The target is a site-specific recombinase of the phage integrase family from Phocaeicola plebeius, or possibly one domain of it. The binder is an 86-residue minibinder.

Target sequence: MYHLDPDHKERGFLTEDEIQALSAIKLDNPNFALARDLFLFGCWTGISFTDIKNLTTDNIVEMNGASWIVSKRQKTGVSFQIKLMDIPMQIIKRHEAFRTDKRLFNIGSLDMVNRRIKKIAKRCGIEKPISFHSGRHITLSYSLKTRDLQRLSA

Starting binder: QSYFEIIKDEVDDVVDGIPFLNVESIEEKEDPNDPNRRELIAKLSSELKAKILFAAFKLRFKSKRGVTVKLDFENGKWLVKVIVEQ

A model of the two together, with the target as the first chain:
């Protein structure tokens, strides 16, 4: 388990302004919109790229008046439950029209997602080395307190 | 910016411009026996999408000197190759 080093600015530690810029940038190209949204989805949920790629509509479960992701980690087989907060839910809804099967997101590969994340970050003036994995690191730092809320009912 | 880097940028532009090709990787390969020959190899799982990308590269590089586009199938994957010879 990795923790963000608060003094290590190069390892995907993004400011609120940088996250806001990524969220706000207009991306008409659906490949770039997906890459940006996958980065943010990873930031908010903490789910690995492989597990996000494997998520289907069957993994969205209504419980106690809220929507949840209920799945198993492919790497370990360990079950996880994450409450879908507004931003991850909006991302899921935004990509419904592009589905070709039950998978939530029409994803090709991590390599192509990372290439596009880097191009988008550069457009936003983010000079840090950024990737899908580094976004997950930021979430682990911010969501250590809220991880149980995302994995369990708040 | 070298001629190969210009072609590499154009390869990226073509790939990015076609929605949901789901290209798995784009690798650079140098021929150890010919320093004037370099390749860009896009790997895909789908035959249809590989043929779409192949056609798009053929069109883009039709007038580019020293650029050849090939479609191969190896180890269960479709390869769309952009070969640059100077």
């Amino acid at each position: 388990m990795y923790h963000l080093d608060p003094d290590h600015k190069e390892r995907g530690f993004l400011t609120e302004d940088e996250i806001q810029a990524l969220s706000a940038i207009k991306l008409d190209n659906p490949n770039f919109a997906l890459a940006r949204d996958l980065f943010l989805f990873g930031c908010w949920t903490g789910i690995s790229f492989t597990d996000i790629k494997n998520l289907t509509t069957d993994n969205i479960v209504e419980m106690n008046g809220a929507s949840w992701i209920v799945s198993k980690r492919q790497k370990t087989g360990v079950s996880f439950q994450i409450k879908l907060m507004d931003i991850p839910m909006q991302i899921i809804k935004r990509h419904e029209a592009f589905r070709t099967d039950k998978r939530l997101f029409n994803i090709g590969s991590l390599d192509m997602v990372n290439r596009r994340i880097k191009k988008i970050a550069k457009r936003c003036g983010i000079e840090k080395p950024i990737s899908f994995h580094s976004g997950r690191h930021i979430t682990l730092s911010y969501s250590l307190k809220t991880r149980d809320l995302q994995r369990l009912s708040a | 910016q070298s001629y190969f880097e210009i072609i590499k940028d154009e390869v990226d532009d073509v790939v990015d411009g076609i929605p949901f090709l789901n290209v798995e990787s784009i690798e650079e390969k140098e021929d150890p026996n010919d320093p004037n020959r370099r390749e860009l190899i896009a790997k895909l799982s789908s035959e249809l999408k590989a043929k779409i990308l192949f056609a798009a590269f053929k069109l883009r590089f039709k007038s580019k000197r020293g650029v050849t586009v090939k479609l191969d199938f190896e180890n269960g994957k479709w390869l769309v190759k952009v070969i640059v010879e100077q």

The site combines the target's basic helical residues R115, R116 and K119 with nonpolar P30, F32 and M112 and polar N29, N31 and S109. The starting binder meets it with helix 1, the following loop and strand 1.

Every structure and effect here is computed by a predictive model rather than measured. Each candidate adds mutations to the current lead, and these are kept only if it becomes the new lead.

## Candidate 1

Problem: True or false: the F54->L, F57->L, L59->K variant is predicted to bind less tightly than the starting design.

Solution: False; predicted binding is tighter, and this becomes the current lead. All three positions lie in binder helix 2 and make no lasting target contact before or after, so contacts do not explain the gain.

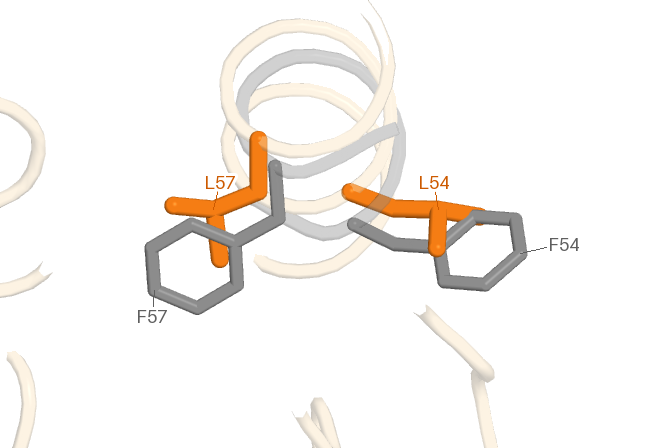
F54->L and F57->L, with old side chains gray and new ones orange; target residues, blue in these close-ups, are too distant to appear. Only one of the repeated predictions is pictured each time, with dashes for its possible hydrogen bonds; only those that persist from model to model count as bonds in the text.

## Candidate 2

Problem: Judge the P19->I, F20->Y, E24->L variant: does predicted binding drop?

Solution: Yes, steeply, and no reliable pose emerges. In the lead's loop, P19 rests on target P30, while F20 lies against target P30, F98 and N106. The backbone of binder E24 hydrogen-bonds to target S109. Replacing a rigid proline may reshape the loop, but no mutation is tested alone.

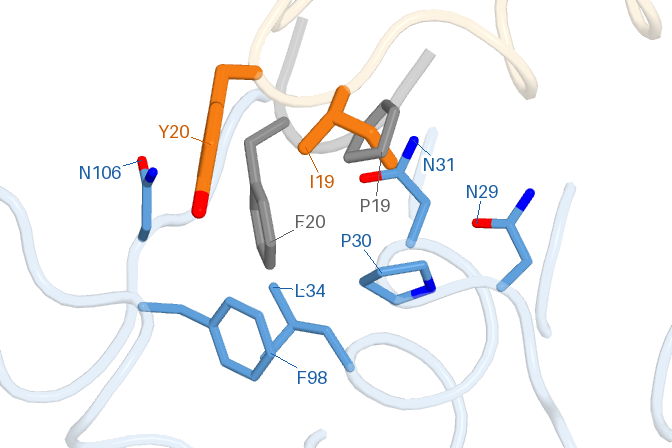
F20->Y and P19->I beside target P30, N31, F98 and N106.

## Candidate 3

Problem: Would G17->S with E30->P be predicted to mature affinity?

Solution: No, predicted affinity stays about flat, and the lead stands. Binder position 17, in helix 1, only grazes target N29 as glycine or serine. Binder position 30, in strand 1, has no stable target contact either way.

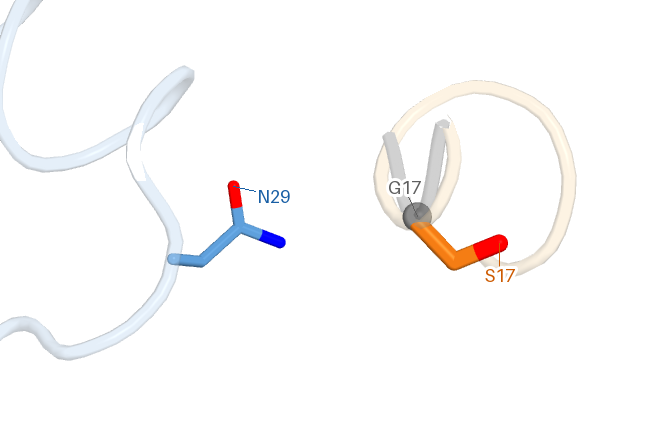
G17->S beside target N29.

## Candidate 4

Problem: Suppose we introduce N22->D and K29->E. What happens to predicted binding?

Solution: It decreases sharply, leaving no dependable pose. Binder loop residue N22 hydrogen-bonds to target N106 and sits against G108, whereas binder K29, in strand 1, makes no regular contact. Aspartate replaces a neutral amide with a charge and cannot donate a side-chain hydrogen bond, which may matter here.

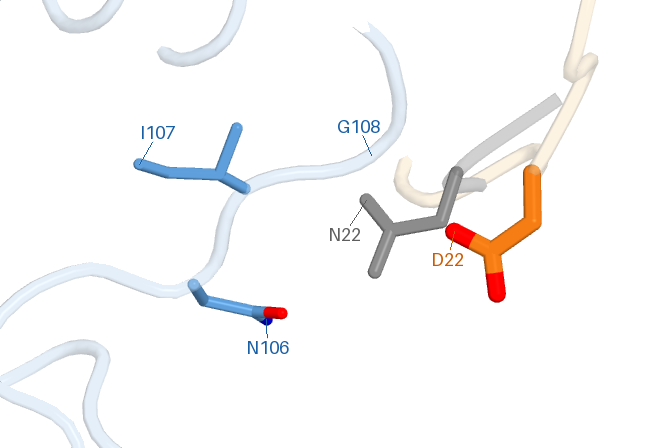
N22->D near target N106, I107 and G108.

## Candidate 5

Problem: True or false: the K8->S, E85->Y variant is predicted to bind less tightly than the current lead.

Solution: True, predicted binding is weaker. Neither position 8 in binder helix 1 nor position 85 in strand 4 holds a target contact before or after, so the contacts leave this loss unexplained.

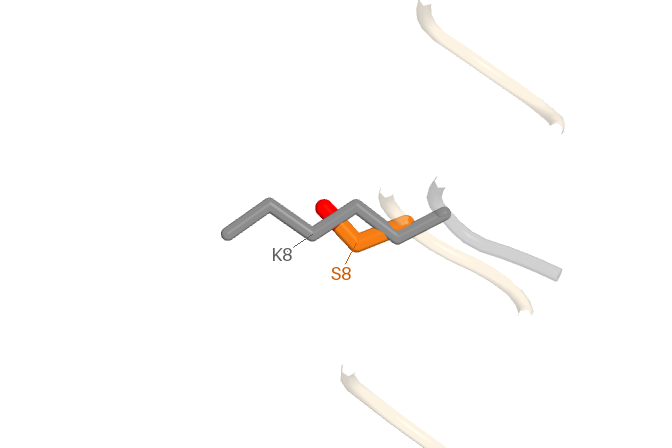
K8->S, with no target residue near enough to draw.

## Candidate 6

Problem: Judge the F20->N, I26->M variant: does predicted binding drop?

Solution: Yes, it drops. Asparagine only brushes target N31, F98 and N106, where phenylalanine supplied ring packing and a backbone hydrogen bond. In strand 1, methionine loses isoleucine's contact with target M112, and the binder's backbone bond to target S109 also goes. A new salt bridge from binder D13 to target K119 apparently cannot compensate.

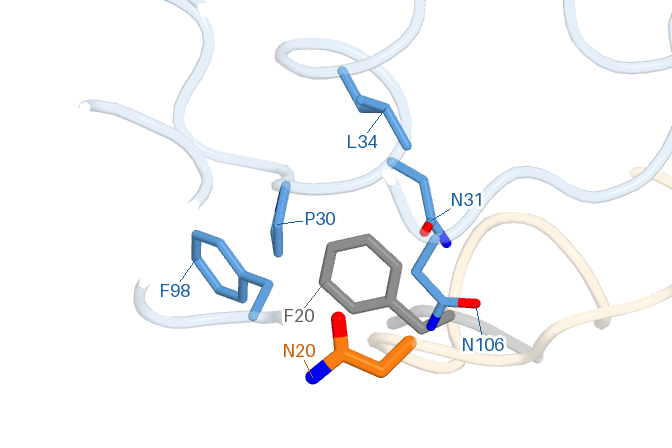
F20->N beside target P30, N31, F98 and N106.

## Candidate 7

Problem: Would V15->I, F20->S and N22->D together be predicted to mature affinity?

Solution: No, predicted affinity erodes severely. Position 15 in binder helix 1 stays marginal, while loop positions 20 and 22 let go of the target. Binder D16 and I18 also lose their backbone bonds to target N31. The loop seems to release its hold, with new strand contacts to target D111 offering too little in return.

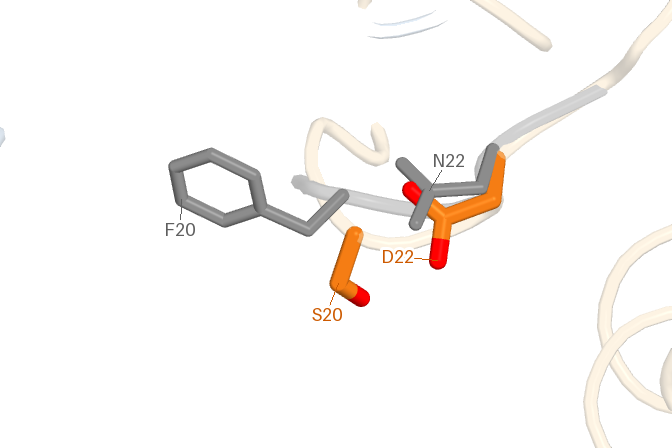
F20->S and N22->D, with the old binder overlaid on the new pose and no target residue in range.

## Candidate 8

Problem: Suppose we introduce V11->L, G17->S and F20->G. What happens to predicted binding?

Solution: It falls a long way, and the model finds no convincing pose. Glycine removes the ring that lies against target P30, F98 and N106. Binder V11, in helix 1, has no regular target contact, and G17->S was tolerated in candidate 3. The loss cannot be assigned to one mutation.

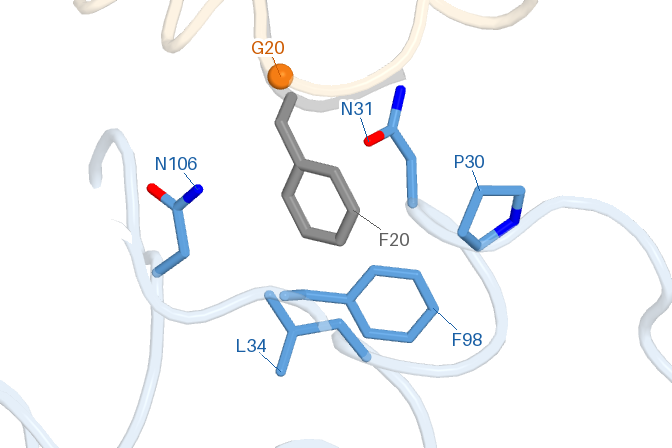
F20->G overlaid on the lead's pose, near target P30, N31, F98 and N106.

## Candidate 9

Problem: True or false: the D12->I, D16->E, I26->L variant is predicted to bind less tightly than the current lead.

Solution: True, far less tightly in the prediction, with no trustworthy pose. In the lead's helix 1, D12 forms a salt bridge with target R115, and D16 with R116 and K119. Isoleucine removes one charge and glutamate extends the other's reach, plausibly spoiling this match. Leucine also changes the shape that binder position 26 presents to target M112.

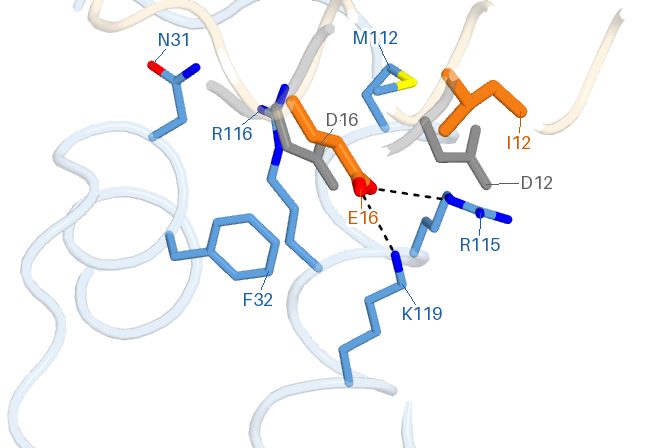
D16->E and D12->I among target N31, F32, R115, R116 and K119.

## Candidate 10

Problem: Judge the I18->A, E24->D variant: does predicted binding drop?

Solution: Yes, heavily, and the pose becomes uncertain. Binder I18 and E24 hydrogen-bond through their backbones to target N31 and S109, respectively. The replacements retain those backbone groups, so any harm may be indirect, through the shape of the loop or strand.

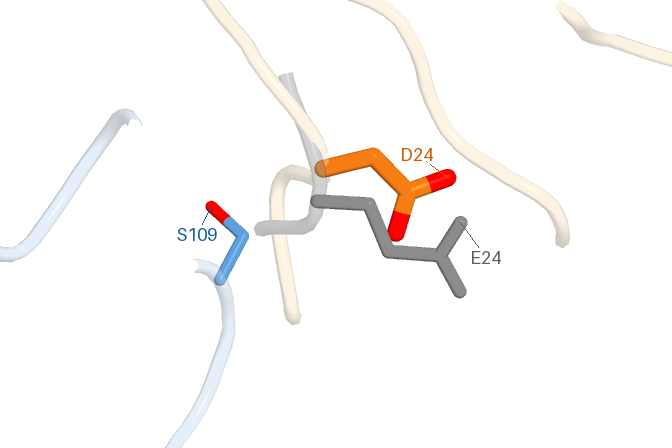
E24->D beside target S109.

## Candidate 11

Problem: Would G17->S, F20->S and E27->Y together be predicted to mature affinity?

Solution: No, predicted affinity erodes greatly, and no pose is well supported. Serine cannot fill the space of the binder's F20 ring against target P30 and F98. That may contribute, although G17, at the interface edge, and E27, a strand residue without stable contacts, change too.

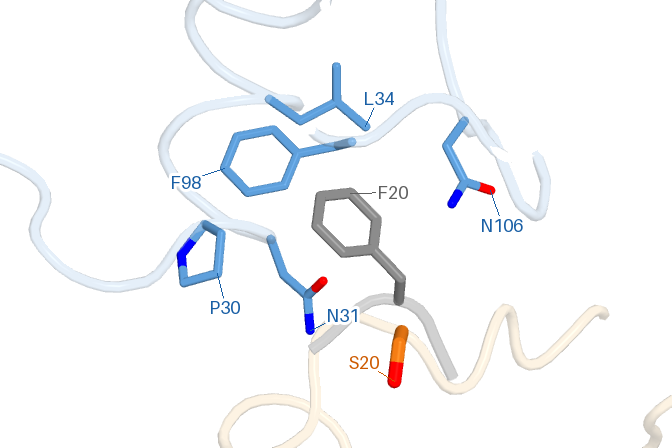
F20->S overlaid on the lead's pose, near target P30, N31, F98 and N106.

## Candidate 12

Problem: Suppose we introduce D12->F, F20->Y and N22->G. What happens to predicted binding?

Solution: It decreases. Binder F12 trades a salt bridge with target R115 for packing against M112 and R115. Tyrosine preserves contact with target P30 and F98 but not N31 or N106, glycine 22 disengages, and the backbone bond to target S109 disappears. The added packing and a bridge from binder D13 to target K119 seem insufficient to offset these polar losses.

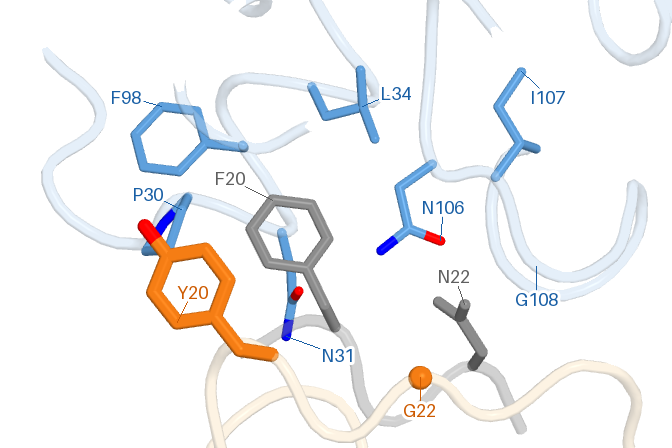
F20->Y and N22->G near target P30, F98, N106 and G108.

## Candidate 13

Problem: True or false: the K8->S, F20->G variant is predicted to bind less tightly than the current lead.

Solution: False; predicted binding is far tighter, and this becomes the current lead. The pose shifts. Glycine 20 makes no lasting contact, while binder S8 now hydrogen-bonds to target R115 and K119. Further along helix 1, E5 gains a salt bridge with target K122, D9 gains one with K119, and D12 settles against F32. Binder D16 gives up F32 and its backbone bonds to target N29 and N31.

Losing the ring may free the binder to move, while losing the lysine may let helix 1 approach a positive surface. Each mutation appeared in a weaker candidate (5 and 8), so they may depend on each other, but neither is isolated.

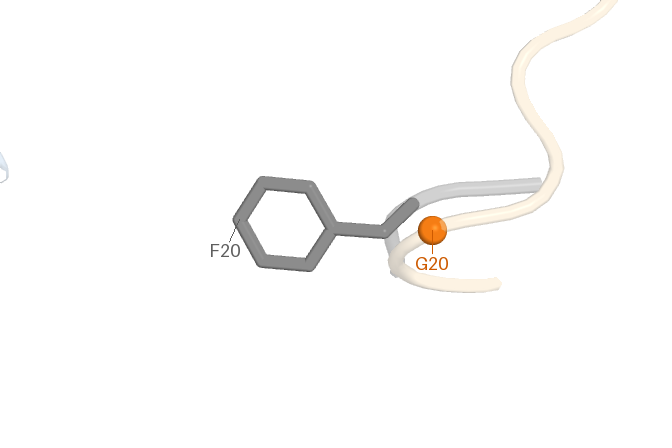
F20->G, with the old binder overlaid on the new pose and no target residue close enough to show.

## Candidate 14

Problem: Judge the E5->R, I26->L, L40->A variant: does predicted binding drop?

Solution: Yes, drastically, with no reliable pose. Arginine reverses the charge that pairs with target K122, probably turning attraction into repulsion. Binder I26, which rests on target M112 and R115, also changes shape, and L40 in strand 2 only skims R115 before being shortened.

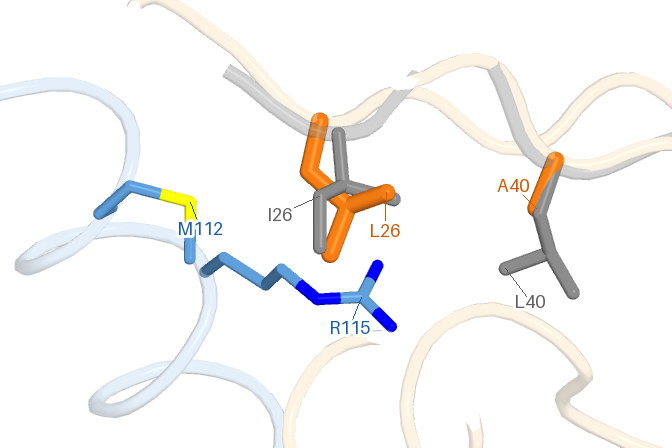
I26->L and L40->A overlaid on the lead's pose, beside target M112 and R115.

## Candidate 15

Problem: Would E5->D with V23->F be predicted to mature affinity?

Solution: No, predicted affinity erodes badly. Aspartate keeps the charge but loses the bridge to target K122, perhaps because it is too short. In the binder loop, phenylalanine presses against target D111 and M112, where valine made only light contact with S109 and M112. Helix 1 contacts rearrange, and binder D16 loses its hydrogen bonds to target N29 and N31.

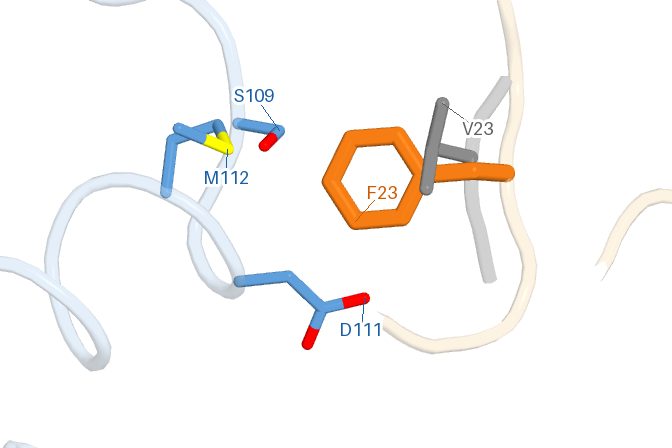
V23->F near target S109, D111 and M112, with the old binder overlaid on the new pose.

## Candidate 16

Problem: Suppose we introduce D13->N, D16->S and S25->E. What happens to predicted binding?

Solution: It decreases greatly, and no credible pose remains. Binder D13 is peripheral, but D16 hydrogen-bonds to target N29 and N31 and pairs with R116, a salt bridge serine cannot make. Binder S25 lies against target D111, where glutamate would bring like charges together. Either change could contribute.

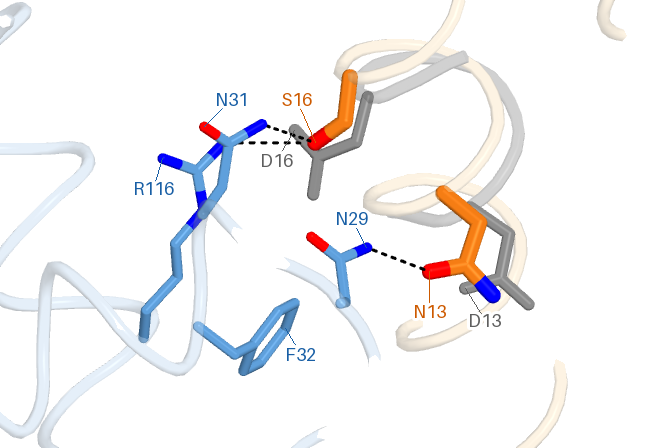
D16->S and D13->N near target N29, N31, F32 and R116.

## Candidate 17

Problem: True or false: the S8->K, D13->P, K59->R variant is predicted to bind less tightly than the current lead.

Solution: True, predicted binding is much weaker and the pose unresolved. Lysine puts a long, positive side chain where serine bonds to target R115 and K119, which probably suits this pose poorly. Proline may also distort binder helix 1. Binder K59 has no persistent target contact.

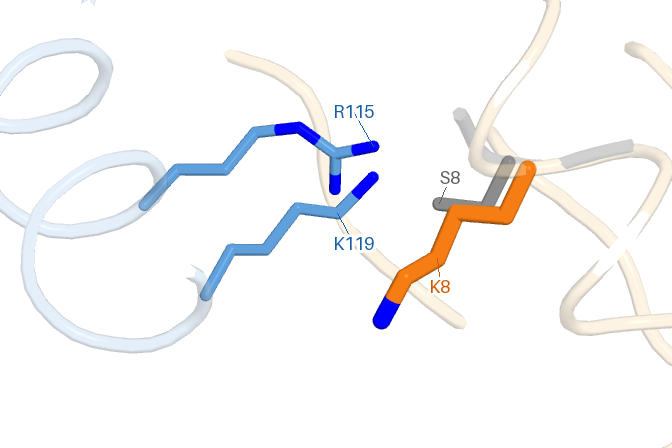
S8->K overlaid on the lead's pose, beside target R115 and K119.

## Candidate 18

Problem: Judge the D9->E, D16->W, E24->K variant: does predicted binding drop?

Solution: Yes, steeply, without a dependable pose. Bulky, neutral tryptophan seems a poor substitute for the aspartate among target N29, N31 and R116. The candidate also lengthens the acid paired with target K119 and reverses the charge of the residue whose backbone bonds to target S109, so the cause is uncertain.

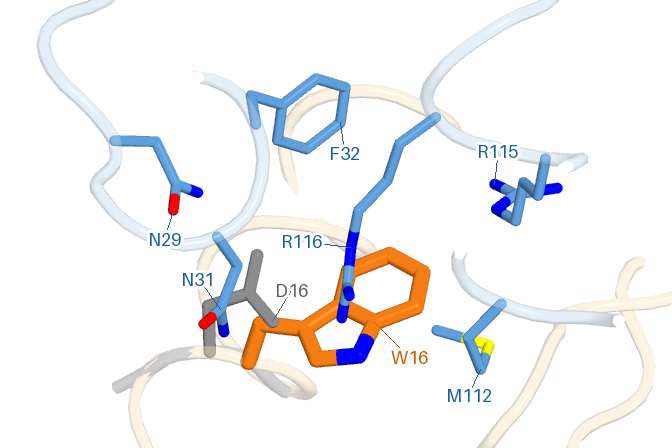
D16->W overlaid on the lead's pose, near target N29, N31, F32 and R116.

## Candidate 19

Problem: Would D9->S, S25->E and L40->I together be predicted to mature affinity?

Solution: No, predicted affinity erodes sharply. Serine 9 forfeits the salt bridge to target K119, and binder S8 loses its backbone bond to that lysine. Glutamate 25 still touches target D111 but sets negative charge beside negative charge, while position 40 loses its faint contact with R115. Lost attraction and added repulsion plausibly combine.

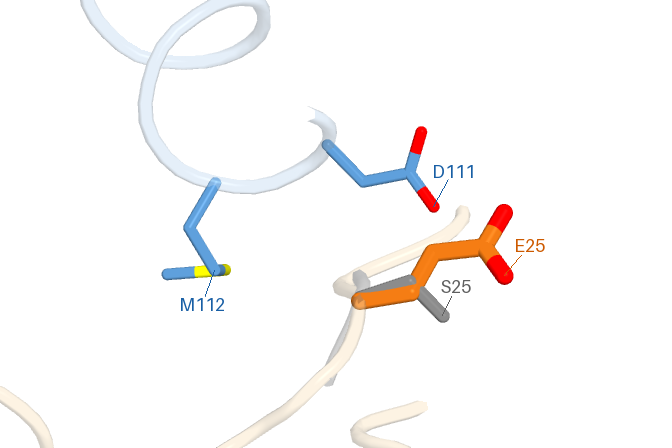
S25->E beside target D111 and M112.

## What this target wants

The best design is candidate 13, predicted to bind far better than the start. It carries K8->S, F20->G, F54->L, F57->L and L59->K, and its modelled interface is confident.

Final binder: QSYFEIISDEVDDVVDGIPGLNVESIEEKEDPNDPNRRELIAKLSSELKAKILLAALKKRFKSKRGVTVKLDFENGKWLVKVIVEQ

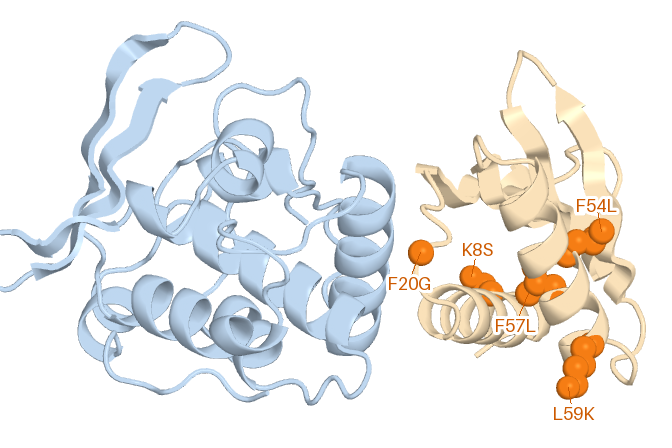
The final complex, with the target pale blue, the binder pale orange and side chains that differ from the start as orange spheres.

The predictions favor an acidic face on binder helix 1 against the target's basic helix. E5 reaches target K122, D9 pairs with K119, and D12 bridges R115 and K119 while resting on F32. D16 pairs with target R116 and hydrogen-bonds to N29 and N31. A small polar serine fits at binder position 8, in combination with glycine at 20.

Binder strand 1 completes the modelled interface. The backbone of E24 bonds to target S109, small, neutral S25 sits against D111, branched I26 packs against M112 and R115, and E28 forms a salt bridge with R115.

The predictions disfavor positive charge facing the basic helix, removing or resizing its acidic partners, an acid beside target D111, proline within binder helix 1, and bulky rings at binder positions 16 and 23. These cautions are inferred from mutations made in groups, and a residue's value can change with the pose.